# A nanobody against a retroviral-like aspartic protease from Caldilineaceae

## The starting design

The target is a retroviral-like aspartic protease family protein from Caldilineaceae, possibly a single domain of it. The binder is a nanobody (VHH). All structures and binding effects here come from computation, not experiment.

Target sequence: MKSAYEHSYYPPAPMVEIWLAPPDRAYVLGPLSALIDTGADGSLLPVQILRQLGVELFDIKRLRSQWGESRAVETYLVDVGIGSQRLPLIEMVSDDASDEVLLGRNILNLLHLTLDGPKQVVEVRE

Starting nanobody: QVQLVESGGGLVQVGGSLRLSCVVSGSVTNLYIMGWYRQAPGKRREMVADINLGGITNYAGSVKGRFTISRDNAKKTSYLQMNNVKPEDTGVYYCRLWATKPYWGQGTQVTVSS

Numbering runs sequentially along each chain rather than following an antibody scheme.

All three binding loops meet the target. In CDR1, Tyr32 lies against target Leu29, Gly30 and Leu32 and hydrogen-bonds to the Gly30 backbone, while Ile33 touches target Gln52. CDR2 faces a target helix: Asp50 forms a salt bridge with target Arg51, Asn58 rests against the same arginine, and Asn52 hydrogen-bonds to target Gln52.

In CDR3, Trp98 sits among target Leu32, Pro46, Ile49, Asp99 and Val101, and Thr100 pairs backbone to backbone with target Ser33. The binder's Arg96 and Lys101 form salt bridges with target Asp99 and Glu6, respectively. Its Pro102 and framework Trp104 also contact that aspartate.

Each candidate is built on the best design so far, called the template, and replaces it only by improving on it.

## Ala99Leu

The binder is altered by Ala99Leu, and its predicted grip on the target is greatly loosened. In CDR3, Ala99 only grazes target Pro31 and Leu32, and with leucine the complex cannot be modelled reliably. A light contact need not mean spare room: the larger side chain may disturb the binder's neighbouring Trp98 and Thr100.

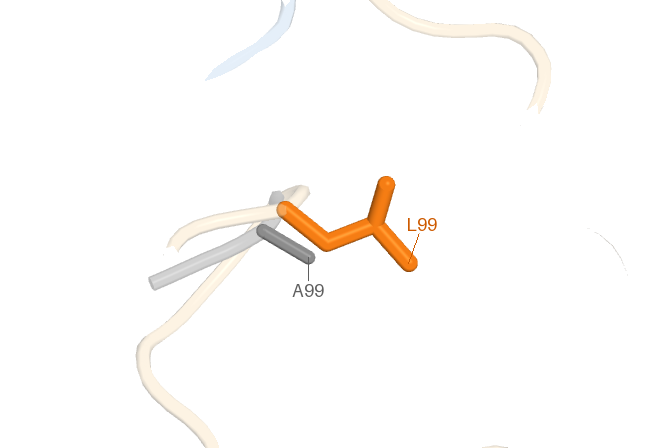
Ala99Leu, with the old side chain in gray and the new in orange; target residues are blue in the close-ups, though none is near enough to appear here. Only one of the repeated predictions is pictured each time, with dashes for its possible hydrogen bonds; the description keeps to bonds found in a majority of the models.

## Asn52Gly

The Asn52Gly variant's predicted binding outperforms the template's. Asn52 of CDR2 touches and hydrogen-bonds to target Gln52. Glycine makes a hydrogen bond through its backbone instead, and the binder's Ile56 gains both a backbone hydrogen bond and packing with that glutamine. Removing the side chain probably lets the loop settle closer to the helix. Although the binder's Asp50 and Lys101 lose their salt bridges in this model, the candidate becomes the template.

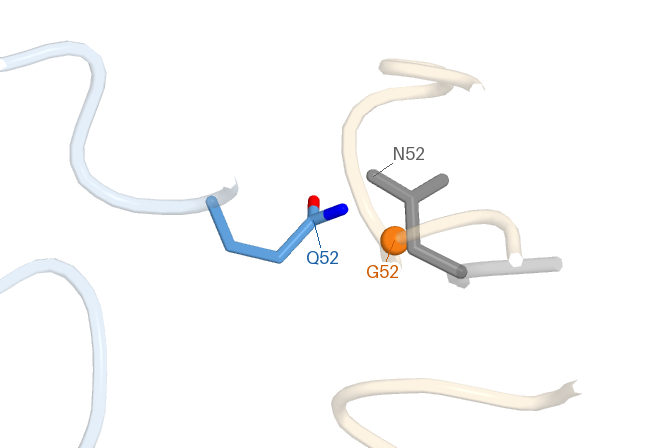
Asn52Gly beside target Gln52.

## Pro102Tyr

Owing to Pro102Tyr, the modelled complex weakens sharply. Both proline and tyrosine lie against target Asp99, so the contacts do not explain the loss. Proline restricts the backbone and may help hold CDR3 in shape.

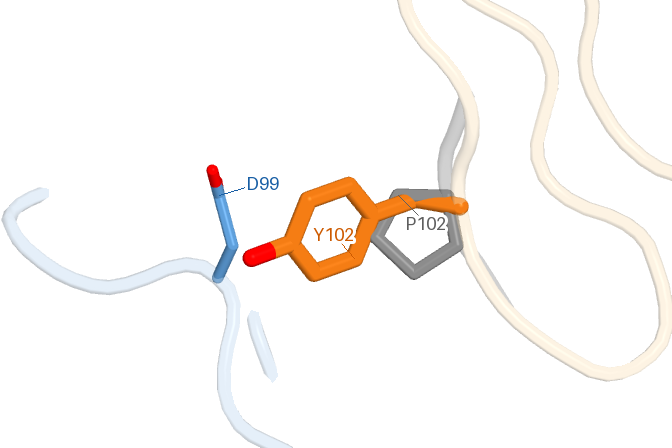
Pro102Tyr beside target Asp99.

## Ile33Gly + Pro102Phe

Provided Ile33Gly + Pro102Phe is present, the binder's hold is expected to loosen drastically. In the template, Ile33 leans on target Ile49 and Gln52, and Pro102 on target Asp99. The candidate finds no dependable position on the target. Stripping away a hydrophobic side chain and replacing the proline could each be responsible.

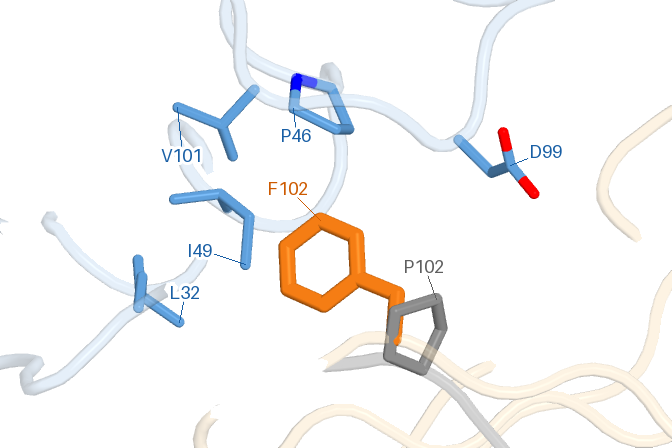
Pro102Phe with target Leu32, Pro46, Ile49, Asp99 and Val101.

## Gly52Met

In silico, the Gly52Met variant's affinity falls far below the template's. Glycine's backbone hydrogen-bonds to target Gln52, whereas methionine yields no trustworthy model of the complex. A long side chain plausibly blocks the close approach of CDR2.

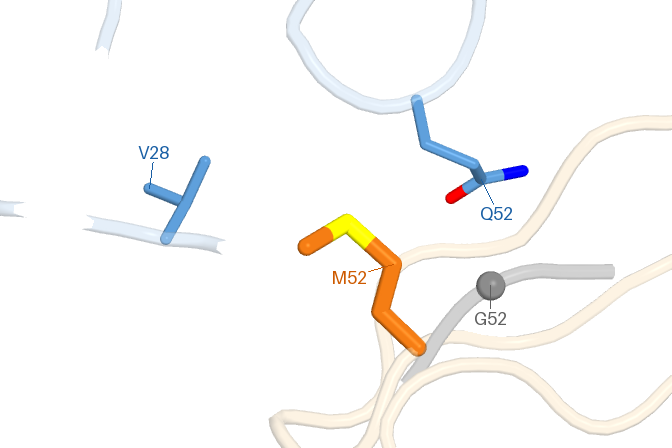
Gly52Met with target Val28 and Gln52.

## Tyr32Trp

Tyr32Trp leaves the binder's predicted grip about as it was. Tryptophan keeps tyrosine's contacts with target Leu29 and Gly30, including the hydrogen bond to the Gly30 backbone, but loses target Leu32. The larger ring brings no evident benefit on this target loop, and the template keeps Tyr32.

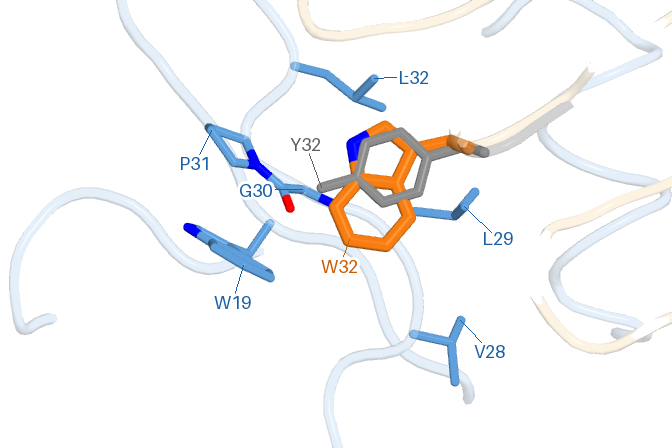
Tyr32Trp beside the target stretch from Val28 to Leu32, with target Trp19.

## Ile56Arg

The Ile56Arg variant's computed binding underperforms the template's by a wide margin. Ile56 of CDR2 rests against target Gln52 and hydrogen-bonds to it through the backbone. Arginine instead bonds to the backbone of target Pro88, outside the original site. This suggests that the long, charged side chain displaces the binder, and that the new bond is poor compensation.

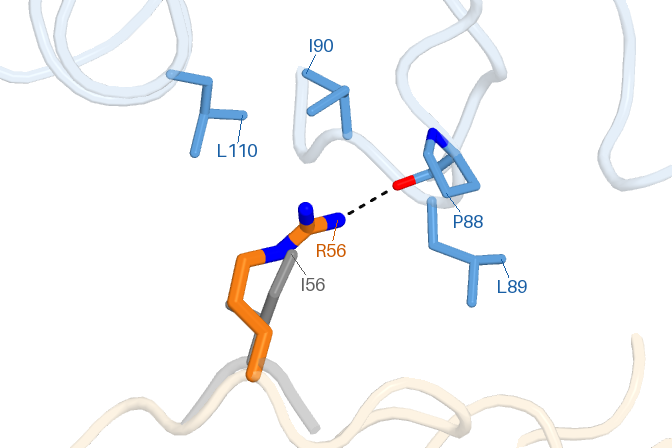
Ile56Arg with target Pro88, Leu89, Ile90 and Leu110, the old binder laid onto the new pose.

## Ile51Asn

With Ile51Asn, the predicted complex becomes much weaker. Either residue merely brushes target Gln52, so the contacts offer no explanation. This isoleucine usually points into a nanobody's core, and a polar replacement may unsettle the base of CDR2.

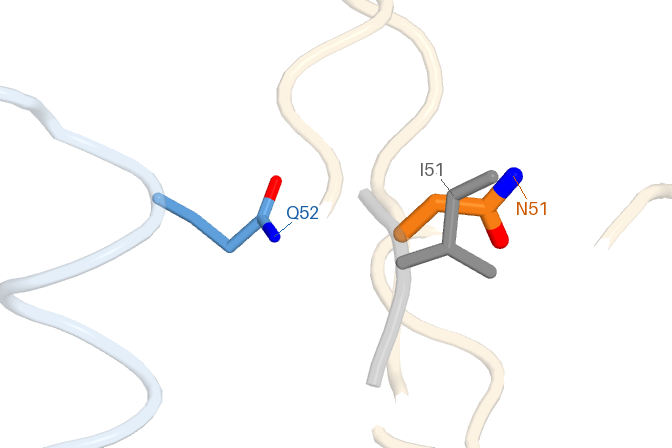
Ile51Asn near target Gln52.

## Ile33Gln

If Ile33Gln is present, the binder's hold is predicted to slacken severely. Isoleucine fits against target Ile49 and Gln52, but with glutamine the binder's placement becomes uncertain. This single change suggests that the spot beside target Ile49 favors a branched, nonpolar partner.

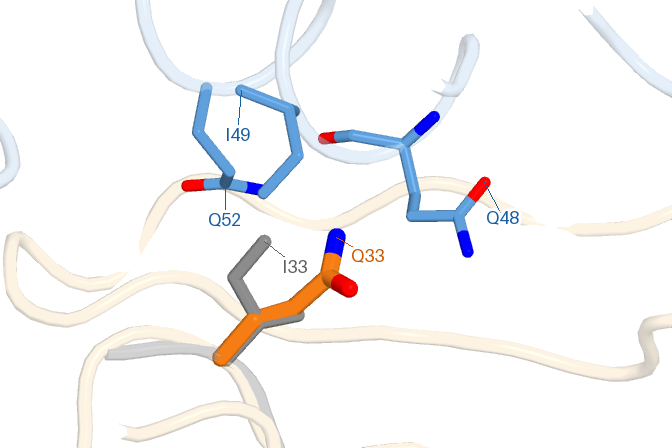
Ile33Gln with target Gln48, Ile49 and Gln52, the variant laid onto the earlier design's pose.

## Ile33Thr + Thr100Glu

In silico, affinity declines steeply with Ile33Thr + Thr100Glu. The template's Ile33 covers target Ile49 and Gln52, while its Thr100 touches target Leu32 and pairs with the Ser33 backbone. No convincing complex emerges for the candidate. Threonine offers less nonpolar surface than isoleucine, and glutamate brings charge beside a leucine, but their effects cannot be separated.

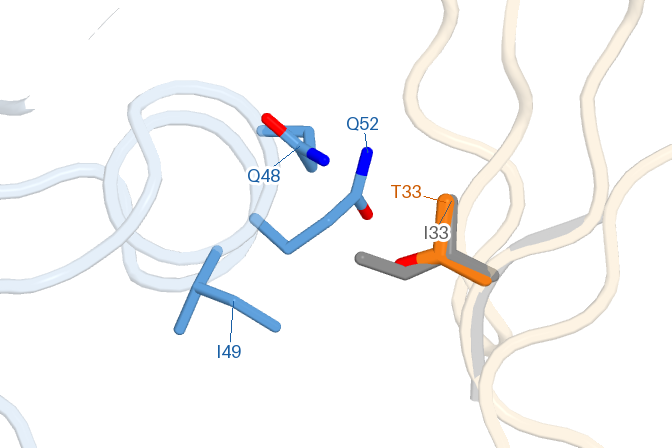
Ile33Thr with target Gln48, Ile49 and Gln52, the variant laid onto the earlier design's pose.

## Ile56Trp + Thr100Asn

The binder takes on Ile56Trp + Thr100Asn, and its modelled grip is much loosened. Ile56 engages target Gln52 and Thr100 engages target Leu32 and Ser33, but after the changes the binding geometry is unresolved. Tryptophan may crowd the helix, or asparagine may suit strand-like backbone pairing less well than the β-branched threonine.

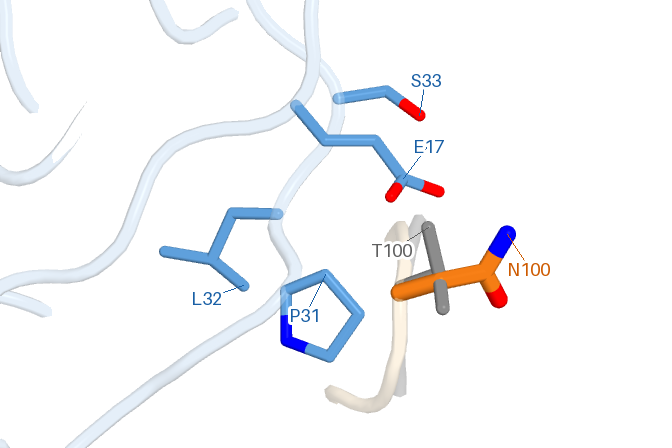
Thr100Asn with target Glu17, Pro31, Leu32 and Ser33.

## Tyr32Gln + Asn58Glu

The Tyr32Gln + Asn58Glu variant is predicted to bind better than the template. Gln32 gives up target Leu32, keeps Leu29 and Gly30, and hydrogen-bonds to the target backbone at Pro31 as well as Gly30. A flexible amide plausibly suits this exposed backbone. Glu58, like the asparagine, lies against target Arg51, with no salt bridge seen despite their opposite charges.

Elsewhere, the binder's Asn30 bonds to the backbone of target Gly30, its Ile33 reaches target Leu29, and its framework Met47 meets target Arg51. Neither mutation can be credited alone, and both enter the template.

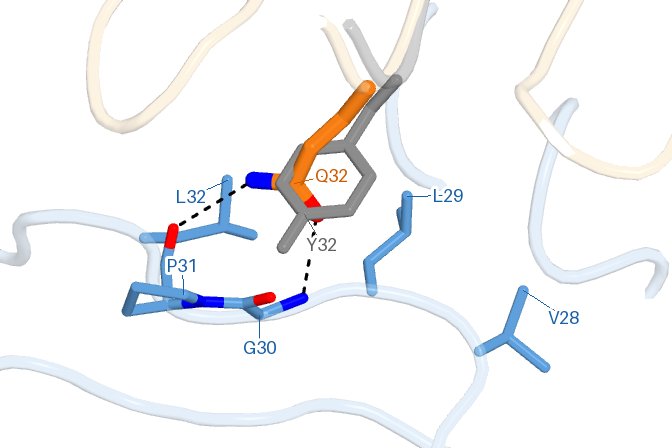
Tyr32Gln beside target Val28, Leu29, Gly30, Pro31 and Leu32.

## Trp98His + Thr100Arg

Owing to Trp98His + Thr100Arg, the computed complex weakens greatly. Trp98 fills a largely hydrophobic patch, whereas the smaller histidine only skims target Leu32, Ile49 and Asp99. Arg100 keeps the backbone bond with target Ser33 and trades contact with target Pro31 for a salt bridge to Glu17.

The binder also loses two links present in this template: the Asp50 salt bridge with target Arg51 and an Arg96 hydrogen bond to target Gln48. Whichever mutation is responsible, the new charge pair does not cover the losses.

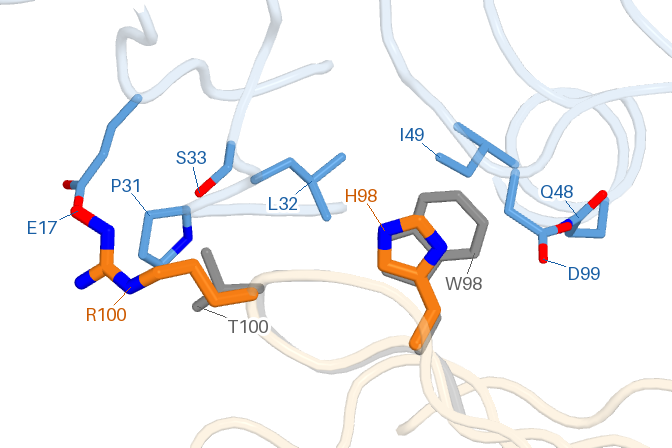
Trp98His + Thr100Arg with target residues including Glu17, Leu32, Ser33, Ile49 and Asp99.

## Ile51His + Arg96His

With Ile51His + Arg96His in place, the binder's hold is expected to loosen markedly. Ile51 has little contact with the target, while Arg96 links target Gln48 and Asp99. The candidate has no credible bound arrangement. Histidine might disrupt the support for CDR2 at position 51, fall short of arginine's reach at 96, or both.

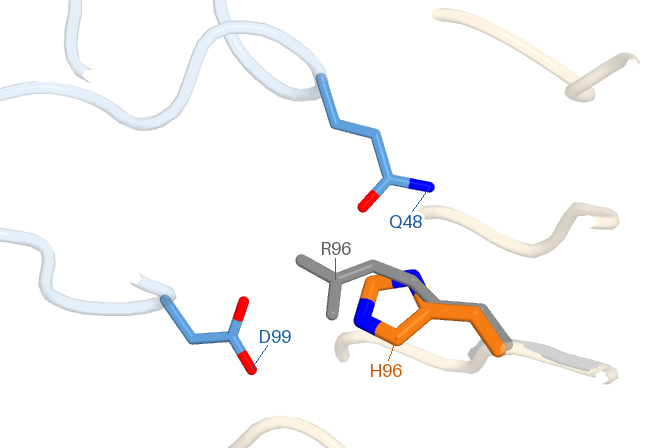
Arg96His with target Gln48 and Asp99, the variant laid onto the earlier design's pose.

## Trp98Ile

In silico, the Trp98Ile variant's affinity drops far below the template's. Tryptophan spans target Leu32, Pro46, Ile49, Asp99 and Val101, but isoleucine reaches only Gln48 and Ile49. Added packing between the binder's Arg96 and target Asp99 does not compensate. Hydrophobicity alone seems insufficient here, since the patch appears to need the broad indole ring.

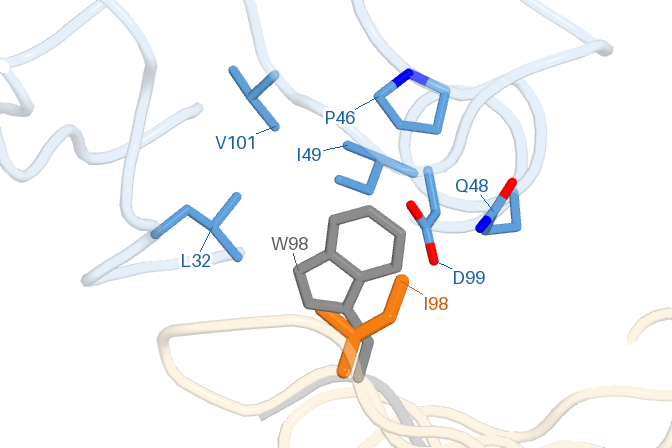
Trp98Ile with target Leu32, Pro46, Gln48, Ile49, Asp99 and Val101.

## Glu58Trp

The binder is altered by Glu58Trp, and its predicted grip tightens. Both side chains lie against target Arg51, but an indole offers a wide face for arginine's aliphatic stem and flat, charged tip. Better packing or a cation–π interaction may therefore explain the gain.

The binder's Met47 shifts from target Arg51 to Val47, its Ile33 leaves target Leu29, and its Arg96 loses the bond to target Gln48. Trp58 joins the template.

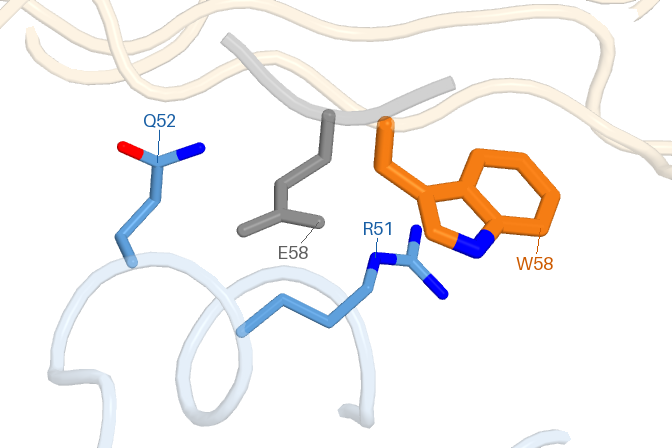
Glu58Trp with target Arg51 and Gln52.

## Asp50His + Ile56Trp

The Asp50His + Ile56Trp variant's predicted binding falls well short of the template's. Asp50 pairs with target Arg51 and Ile56 with target Gln52, while the candidate cannot be placed with any assurance. Histidine removes a complementary charge and tryptophan adds bulk by the helix, but neither is tested alone.

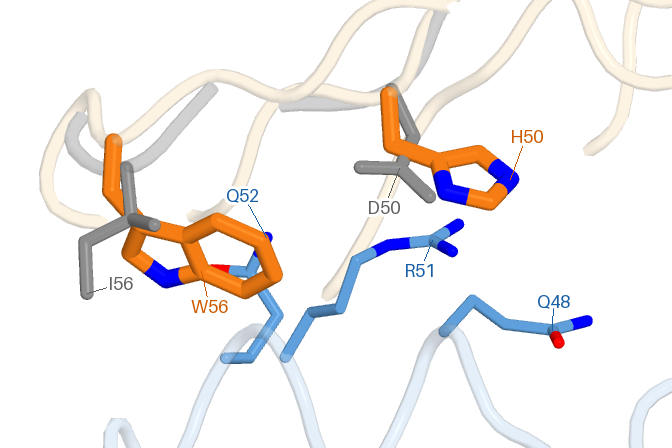
Asp50His + Ile56Trp with target Gln48, Arg51 and Gln52, the variant laid onto the earlier design's pose.

## Gly52Ala + Lys101Arg

Because of Gly52Ala + Lys101Arg, the modelled complex weakens substantially. Alanine loses glycine's backbone hydrogen bond and only grazes target Gln52. Lys101 is marginally in touch with target Glu6, and arginine makes no lasting contact.

The binder's Ile33, Met47 and Asp50 also lose their respective target partners, Ile49, Val47 and Arg51. These losses cluster on the helix, which suggests that even a methyl group pushes CDR2 away, though the arginine may contribute.

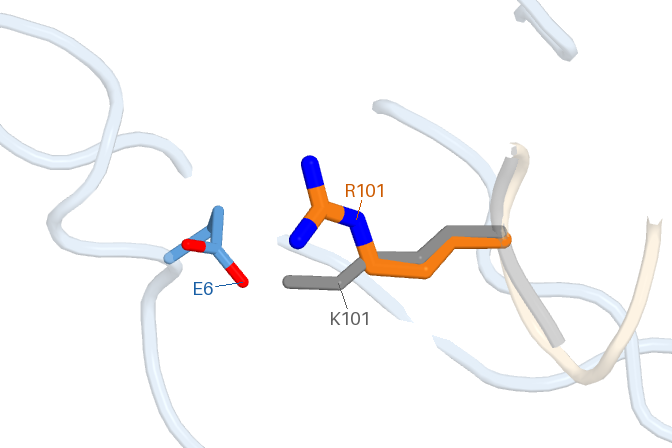
Lys101Arg near target Glu6.

## Arg96Gln

Provided Arg96Gln is present, the binder's hold is predicted to stay about the same. The salt bridge with target Asp99 gives way to a hydrogen bond with target Gln48, to which the binder's Asp50 and Trp98 now also bond. One polar network apparently substitutes for another, and the template keeps Arg96.

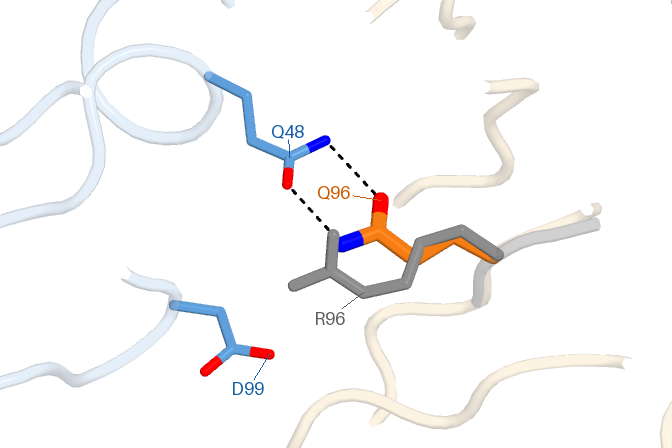
Arg96Gln with target Gln48 and Asp99.

## The final design

The best design overall is the Glu58Trp candidate, which differs from the start by Tyr32Gln + Asn52Gly + Asn58Trp. It is predicted to bind far better than the starting nanobody, and its interface is modelled with confidence.

Final nanobody: QVQLVESGGGLVQVGGSLRLSCVVSGSVTNLQIMGWYRQAPGKRREMVADIGLGGITWYAGSVKGRFTISRDNAKKTSYLQMNNVKPEDTGVYYCRLWATKPYWGQGTQVTVSS

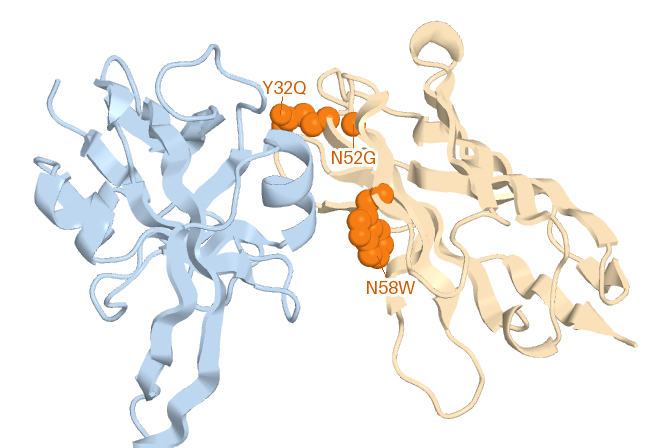
The whole final complex, with the target in pale blue, the binder in pale orange and the side chains that differ from the start as orange spheres.

## What this target wants from a binder

In CDR3, the predictions favor a large aromatic, Trp98, over the patch around target Leu32, Pro46, Ile49 and Val101. They also favor keeping the small Ala99, the rigid Pro102, and Thr100 with its backbone bond to target Ser33. Binder position 96 accepts arginine paired with target Asp99 or glutamine bonded to target Gln48.

Along the target helix, they favor a close fit. The binder's Gly52 and Ile56 offer backbone hydrogen bonds to target Gln52, and its nonpolar Ile33 covers target Ile49. Target Arg51 is met by the charge of Asp50 and the aromatic face of Trp58, while framework Tyr37 and Met47 contact target Gln48 and Val47. Binder position 32 is more permissive: tyrosine, tryptophan and glutamine all bond to the backbone of target Gly30, and glutamine reaches Pro31 as well.

The predictions argue against bulk at binder positions 52, 56 and 99, aromatics in place of Pro102, polar replacements for Ile33 or Ile51, and a smaller side chain at 98. On this surface, they favor preserving close packing and backbone hydrogen bonds over adding salt bridges.